# Side-chain substitutions in a minibinder against TsaE

The target was the tRNA threonylcarbamoyladenosine biosynthesis protein TsaE from Gammaproteobacteria.

Target sequence: MQIKLRNTEATEAFGAELSRLLPHKCLIFLKGQLGAGKTTLVRGLLRAFGHQGAVKSPTYTLVEEYMSNGRAVIHFDLYRLSDPEELEWIGINDYLDQDAVCLIEWPEMGEGFLPEPDLVLTLSVVGQERNLKVETSNLSVKNFLSSVIKQRHTAIL

Starting binder sequence: GPTRAEPEELERIRAKLLPLFERIAAAPPSDDPDRRRNRKFAPRIVRLLREAGGDFDAMLSLLRYVKIPLRKIDPELYEQAARFLERAAQ

Predicted structure:
């Protein structure tokens, strides 16, 4: 399933829309080039959960944790991961076992050390817009995304 | 008024973390998987602790980074760090 996001505000708005629909525990992979809008989408989601502070990708320390309005969010960025064994060391499985929305940027860097995600979001640059490809093995999330696409009739936000 | 997540408390935690990870980095090799991994990553932690200095946000992120491995390394320091992080998240 694919949709177009016209600008930064649309990317944040999609994150906010997604936040209303996610279960309390959900594993999300965020794929795309540097500057494709992965952290922008995370910011939109966190704002919708009520987070008021800065949202930066945890590039040096791999993990950031948020708690807002009874919702736990754990944000990973694996861009600089050079040794997948570091994931075991920081206790990635302890984080993934929590009742939290886990967002992993650059999940391909942790290949072989991550479980199957509930949702894969791939952002790509198309001129001044972004293309968002959405893949899920979760039937409830799948049915929701199909409904959203039908309601829009046009593939543009 | 009463403080929640004080910079002074974070500095006391840092003052314990630095010599702890310095000792781990200097430890002899071990065939215990946990000790081997601790020794493998400790040099980076020492460097990051020294670079962070008194920078509150940098130290807070670093504390989150080592929190889980710290549980087995030093349970008392783990409890102190975990309670501090809970207050910082409020």
């Amino acid at each position: 399933m694919q949709i177009k996001l016209r600008n930064t505000e649309a990317t944040e708005a999609f994150g906010a829309e997604l936040s209303r629909l996610l279960p309390h525990k959900c594993l999300i992979f965020l794929k795309g080039q540097l500057g494709a809008g992965k952290t922008t989408l995370v910011r939109g989601l966190l704002r919708a959960f009520g987070h008021q502070g800065a949202v930066k990708s945890p590039t040096y320390t791999l993990v950031e944790e948020y708690m807002s309005n009874g919702r736990a969010v754990i944000h990973f960025d694996l861009y600089r991961l050079s040794d997948p064994e570091e994931l075991e060391w920081i206790g990635i499985n302890d984080y993934l076992d929590q009742d939290a929305v886990c967002l992993i940027e650059w999940p391909e860097m942790g290949e072989g050390f991550l479980p199957e995600p509930d949702l894969v979001l791939t952002l790509s640059v198309v001129g001044q817009e972004r293309n968002l490809k959405v893949e899920t093995s979760n039937l409830s999330v799948k049915n929701f995304l199909s409904s959203v696409i039908k309601q829009r009739h046009t593939a543009i936000l | 008024g009463p403080t929640r997540a004080e910079p002074e408390e974070l500095e006391r935690i840092r003052a314990k973390l630095l010599p702890l990870f310095e000792r781990i980095a200097a430890a002899p090799p071990s065939d215990d998987p946990d000790r081997r991994r601790n020794r493998k990553f400790a040099p980076r932690i020492v460097r990051l602790l020294r670079e962070a200095g008194g920078d509150f946000d940098a130290m807070l992120s670093l504390l989150r980074y080592v929190k889980i491995p710290l549980r087995k390394i030093d349970p008392e320091l783990y409890e102190q760090a975990a309670r501090f992080l809970e207050r910082a998240a409020q």

All structures and outcomes were computed predictions, and none was confirmed by experiment.

## Trial 1

Arg37→Asn and Lys40→Ala in the binder's second helix were together predicted to be damaging. Arg37 had rested against target Glu85, whereas Asn37 lay against target Trp89. Ala40 could not replace the lysine's salt bridges to target Asp83 and Glu85. Removing positive charge beside this acidic patch was the likely cost. The starting design remained the template, the best design so far and the basis for further substitutions.

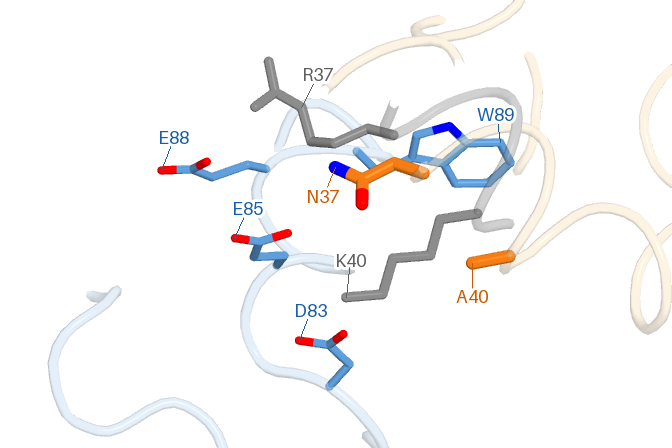
Arg37→Asn and Lys40→Ala near target Asp83, Glu85, Glu88 and Trp89, with old side chains gray, new ones orange and target residues blue. Only one of the repeated predictions is pictured each time, with dashes for its possible hydrogen bonds; the text goes by what most predictions agree on, which may be fewer bonds.

## Trial 2

With Phe41→Thr, Tyr65→Asp and Pro69→Phe, the modelled interface deteriorated severely, and the binder could not be placed reliably. All three original side chains had touched target Trp89, and Tyr65 had also hydrogen-bonded to target Glu86. The substitutions probably dismantled a shared nonpolar seat for the tryptophan.

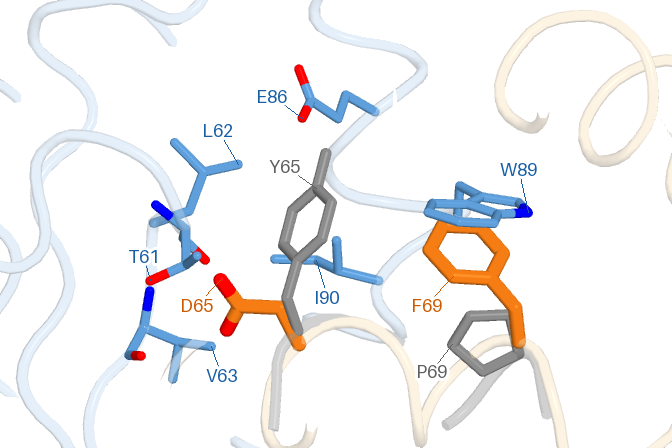
Tyr65→Asp and Pro69→Phe, overlaid on the template's pose, near target Thr61, Leu62, Glu86, Trp89 and Ile90.

## Trial 3

Ala27→Arg, Lys40→Ala and Lys67→Phe were expected to reduce affinity greatly. No dependable binding mode emerged. Ala27, in a loop, had made no lasting target contact, but Lys40 had paired with target Asp83 and Glu85, and Lys67 with target Glu65. Losing salt bridges from two helices at once was a plausible cause.

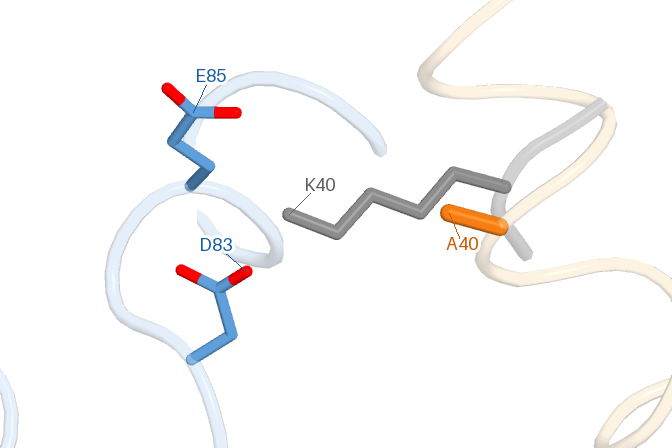
Lys40→Ala beside target Asp83 and Glu85.

## Trial 4

Arg37→Glu with Pro69→Ala was predicted to destabilize the complex. Glu37 brought a carboxylate close to target Glu88, suggesting repulsion. Ala69 kept the proline's contact with target Trp89 but not with Ile90. Target Glu85 also lost its salt bridge to binder Arg36 and its contact with binder Phe41.

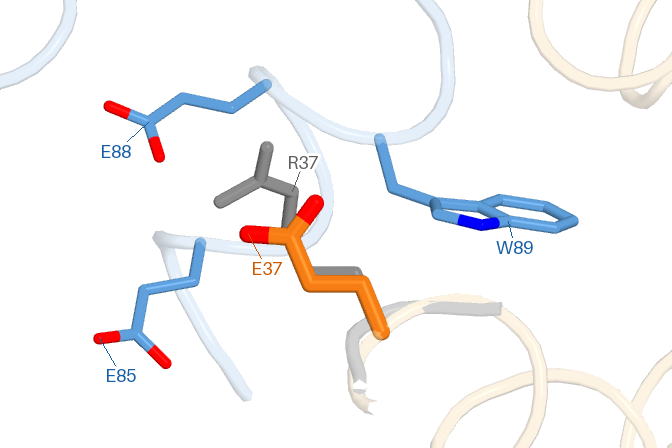
Arg37→Glu near target Glu85, Glu88 and Trp89.

## Trial 5

Arg64→Val, in the third helix, was predicted to be advantageous and entered the template. Valine gave up a salt bridge to target Glu64 but settled against Val63 and Glu65 on the same strand, and the backbone hydrogen bond to target Tyr95 survived. Elsewhere, binder Arg37 gained a salt bridge to target Glu88. A compact, branched side chain apparently suited this strand better than a long, flexible charged one.

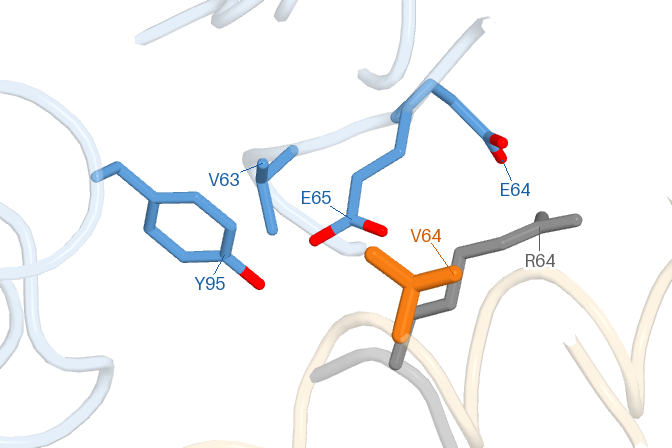
Arg64→Val with target Val63, Glu64, Glu65 and Tyr95.

## Trial 6

After Phe21→Leu, Arg36→Gln and Arg37→Tyr, predicted affinity fell sharply. Leu21 no longer reached target Trp89, and the arginines' salt bridges to target Glu85 and Glu88 disappeared. Tyr37 hydrogen-bonded to Glu88 and leaned on Trp89, but these neutral contacts seemingly could not offset the combined losses.

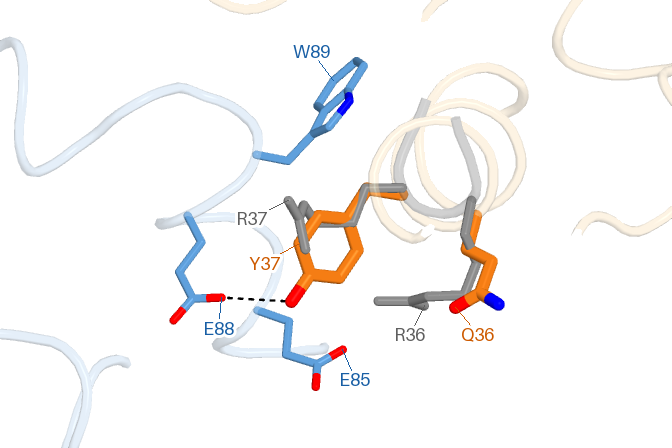
Arg37→Tyr and Arg36→Gln near target Glu85, Glu88 and Trp89.

## Trial 7

Tyr65→Gln and Pro69→Tyr were predicted to be highly damaging, leaving the binder's position uncertain. Both original residues had lain against target Trp89 and Ile90. Glutamine can form hydrogen bonds but lacks a broad aromatic face, while tyrosine may have been too large for the proline's place.

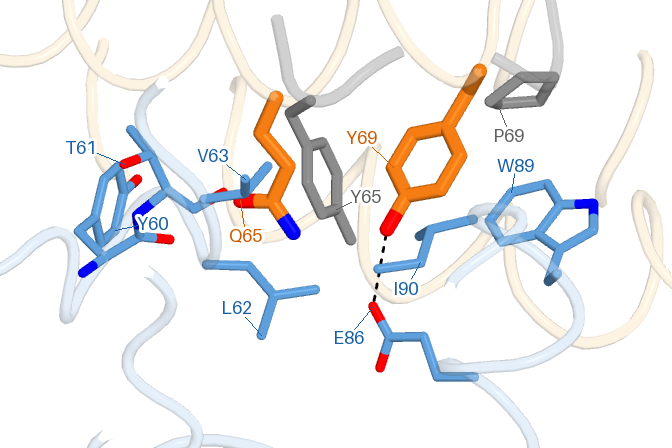
Tyr65→Gln and Pro69→Tyr with target Thr61, Leu62, Glu86, Trp89 and Ile90.

## Trial 8

Phe41→Arg alone was predicted to destabilize the complex greatly, and no credible arrangement was found. The phenyl ring had covered target Glu85, Glu86 and Trp89. Although arginine might seem a natural partner for the glutamates, this position appeared to need nonpolar packing more than complementary charge.

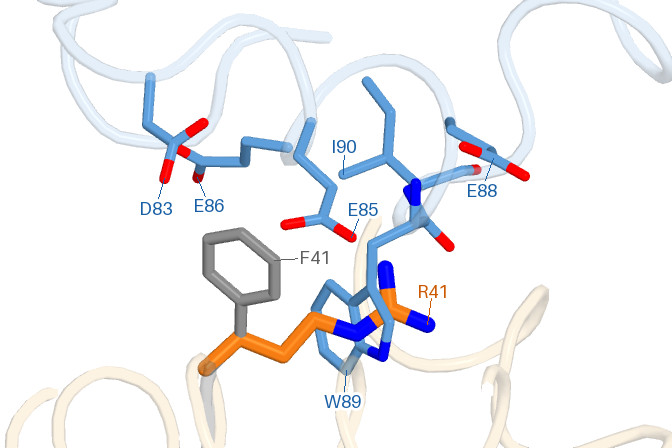
Phe41→Arg, overlaid on the template's pose, near target Glu85, Glu86 and Trp89.

## Trial 9

Arg37→Lys and Ala82→Lys were expected to enhance affinity, and both were carried forward. Lys37 preserved the contact with target Glu85 and the salt bridge to Glu88, while binder position 82 stayed out of the interface. Binder Arg44 no longer approached the similarly charged target Arg80. That relief, or the added positive charge, may have helped, but the contacts offered no clear explanation.

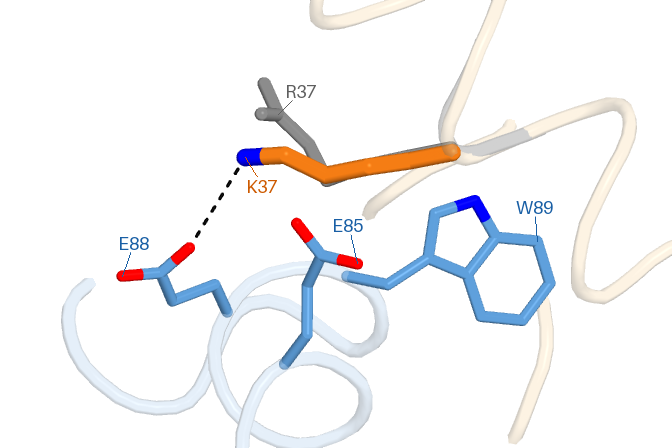
Arg37→Lys beside target Glu85, Glu88 and Trp89.

## Trial 10

With Pro7→Arg, Ile45→Leu and Leu48→Ala, the modelled interface improved, and all three joined the template. Position 7 had no persistent target contact before or after. Leu45 lost the isoleucine's contact with target Trp89, and Ala48 still touched target Tyr60. Binder Arg44 came back against target Arg80 despite their like charges. These contacts did not account for the gain.

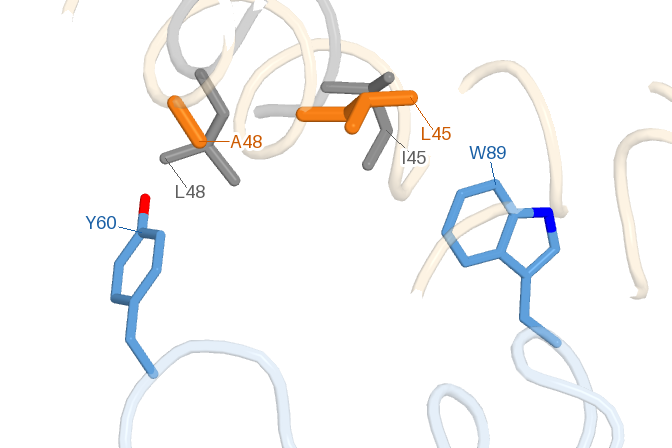
Leu48→Ala and Ile45→Leu with target Tyr60 and Trp89.

## Trial 11

Leu62→Tyr and Lys67→Leu caused a steep fall in predicted affinity, with no trustworthy model of the complex. Binder Leu62 had touched target Thr61, where a bulkier ring may have fitted poorly. Leucine at position 67 could not maintain the salt bridge to target Glu65.

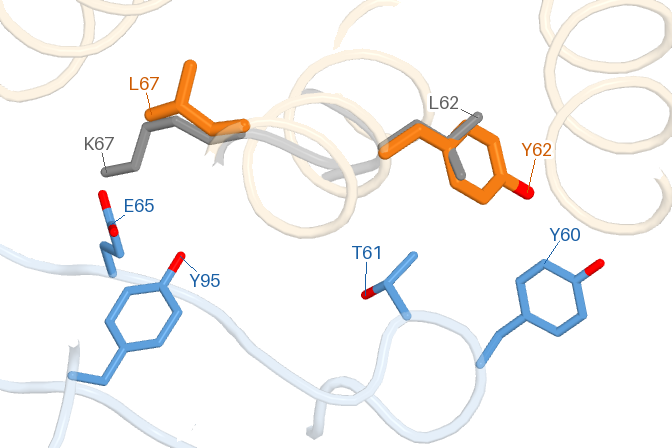
Lys67→Leu and Leu62→Tyr, overlaid on the template's pose, near target Tyr60, Thr61, Glu65 and Tyr95.

## Trial 12

Arg44→Glu, Ile68→Met and Arg71→Met were predicted to be severely damaging. Glu44 might have paired with target Arg80, but the binder adopted a different pose, with Glu44 against target Leu34 and Met68 against target Tyr60. Ile68 had nestled among target Ile90, Gly91, Asp94 and Tyr95, and Arg71 had formed a salt bridge to Asp94, whereas Met71 found no regular partner. The original pair may have anchored the third helix.

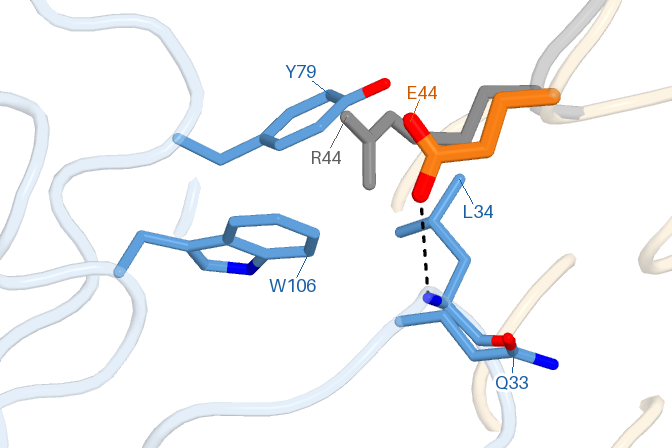
Arg44→Glu, with the template overlaid on the variant's pose, near target Gln33, Leu34, Tyr79 and Trp106.

## Trial 13

Phe21→Lys was expected to reduce affinity markedly, and the binding mode became uncertain. In this template Phe21 had only grazed target Trp89, so direct contact explained little. The ring, on the first helix, may instead have supported the binder's own hydrophobic core, where a charge would be costly.

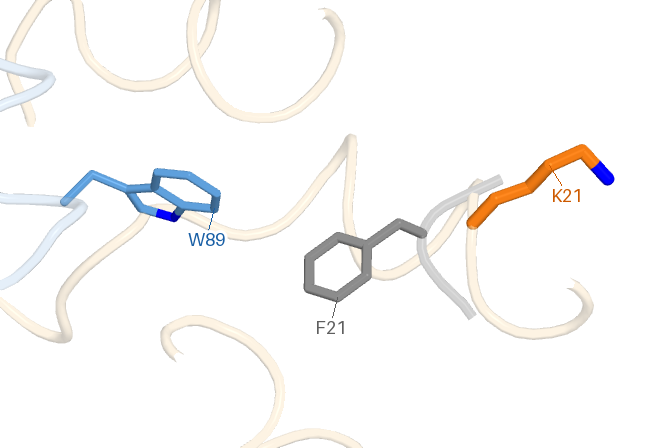
Phe21→Lys, overlaid on the template's pose, beside target Trp89.

## Trial 14

Following Lys40→Phe and Ala48→Gly, the modelled interface deteriorated greatly and had no well-defined geometry. Phenylalanine could not form salt bridges to target Asp83 and Glu85. Glycine removed the methyl group from a residue that had touched target Tyr60, and may also have loosened the second helix.

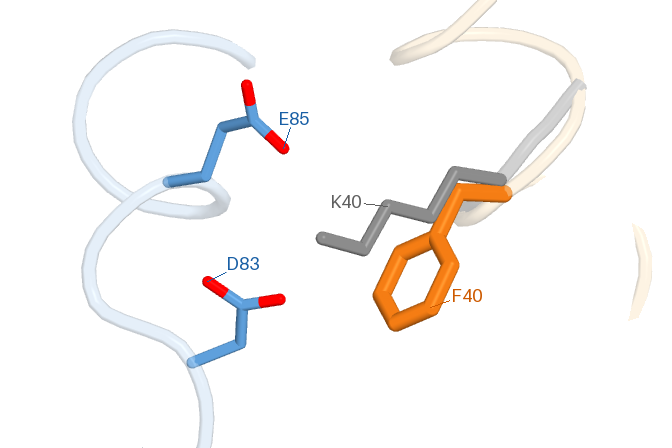
Lys40→Phe, overlaid on the template's pose, near target Asp83 and Glu85.

## Trial 15

Phe41→Trp, Arg44→Gln and Tyr65→Asp were predicted to destabilize the complex strongly. The binder found no convincing placement. Aspartate replaced a ring that had contacted target Thr61, Trp89 and Ile90, and would put negative charge near its former hydrogen-bond partner, target Glu86. Together with possible crowding by Trp41, this probably outweighed any relief of repulsion between binder Arg44 and target Arg80.

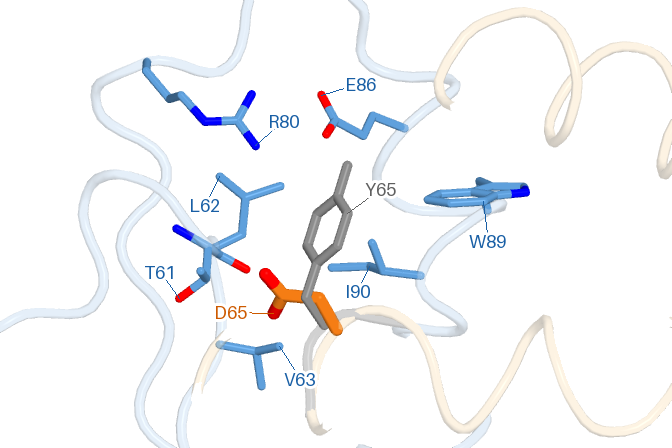
Tyr65→Asp, overlaid on the template's pose, with target Thr61, Arg80, Glu86, Trp89 and Ile90.

## Trial 16

With Lys37→Arg and Tyr65→Lys, predicted affinity fell far below the template's, and no reliable pose remained. Arginine at position 37 had paired with target Glu88 in an earlier template, just as lysine did, so position 65 was the likelier cause. A flexible lysine would poorly reproduce the ring's fit against target Trp89 and Ile90.

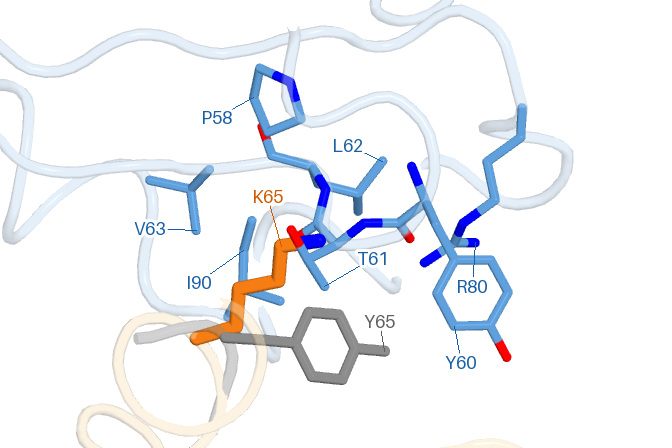
Tyr65→Lys, overlaid on the template's pose, near target Tyr60, Thr61, Leu62, Arg80 and Ile90.

## Trial 17

Leu62→Phe and Arg71→Val were expected to reduce affinity substantially. Phe62 lost the contact with target Thr61, and Val71 the salt bridge to target Asp94. Binder Leu45 now reached target Trp89, while binder Arg44 and Ala48 parted from target Arg80 and Tyr60, respectively. The disturbance thus seemed to extend to the neighbouring helix.

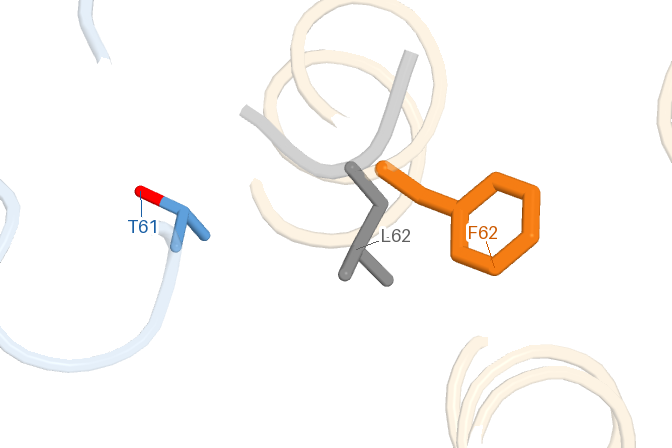
Leu62→Phe beside target Thr61.

## Trial 18

Pro69→Ile on its own was predicted to be very damaging. Isoleucine still touched target Trp89 and Ile90, while binder Phe41 gained a contact with target Asp83 and binder Arg44 left target Arg80. These changes did not explain so large a loss. Proline's compact ring or constrained backbone may have set the local fit.

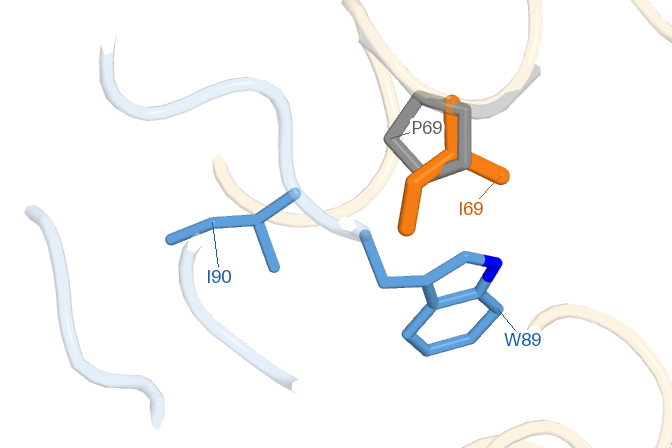
Pro69→Ile with target Trp89 and Ile90.

## The resulting design

The best design was the template from trial 10, predicted to bind far better than the starting binder and with a confidently modelled interface. It carried Pro7→Arg, Arg37→Lys, Ile45→Leu, Leu48→Ala, Arg64→Val and Ala82→Lys.

Final binder sequence: GPTRAEREELERIRAKLLPLFERIAAAPPSDDPDRRKNRKFAPRLVRALREAGGDFDAMLSLLVYVKIPLRKIDPELYEQAKRFLERAAQ

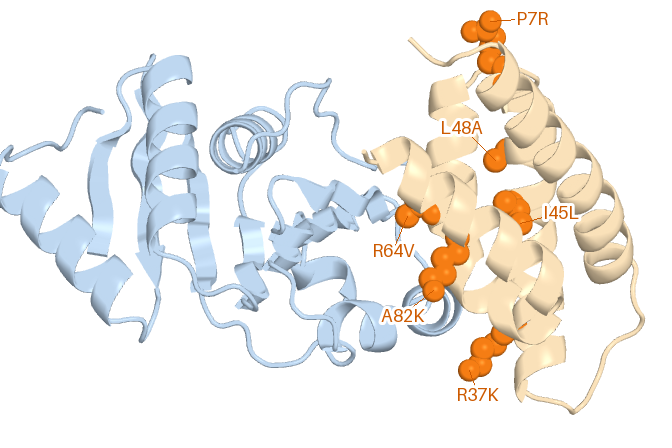
The final complex, with the target pale blue, the binder pale orange and side chains that differ from the start as orange spheres.

## What the predictions favored

The predictions favored a nonpolar centre around target Trp89 and Ile90, supplied by binder Phe41, Tyr65, Ile68 and Pro69, with Tyr65 also hydrogen-bonding to target Glu86. Single substitutions supported keeping Phe41, Pro69 and the possibly structural Phe21, and placing a compact valine at position 64 against the target strand.

Around that centre, the favored binder set positive side chains against target carboxylates: Arg36 with Glu85, Lys37 with Glu88, Lys40 with Asp83 and Glu85, Lys67 with Glu65, and Arg71 with Asp94. These positions changed only in combinations, so their individual importance remained uncertain.

The changes to avoid in the binder were charge in place of the rings at 21, 41 or 65, replacement of Pro69, and loss of the surrounding salt bridges. More tentatively, the predictions also disfavored an acidic residue at 37 and an aromatic ring in place of binder Leu62.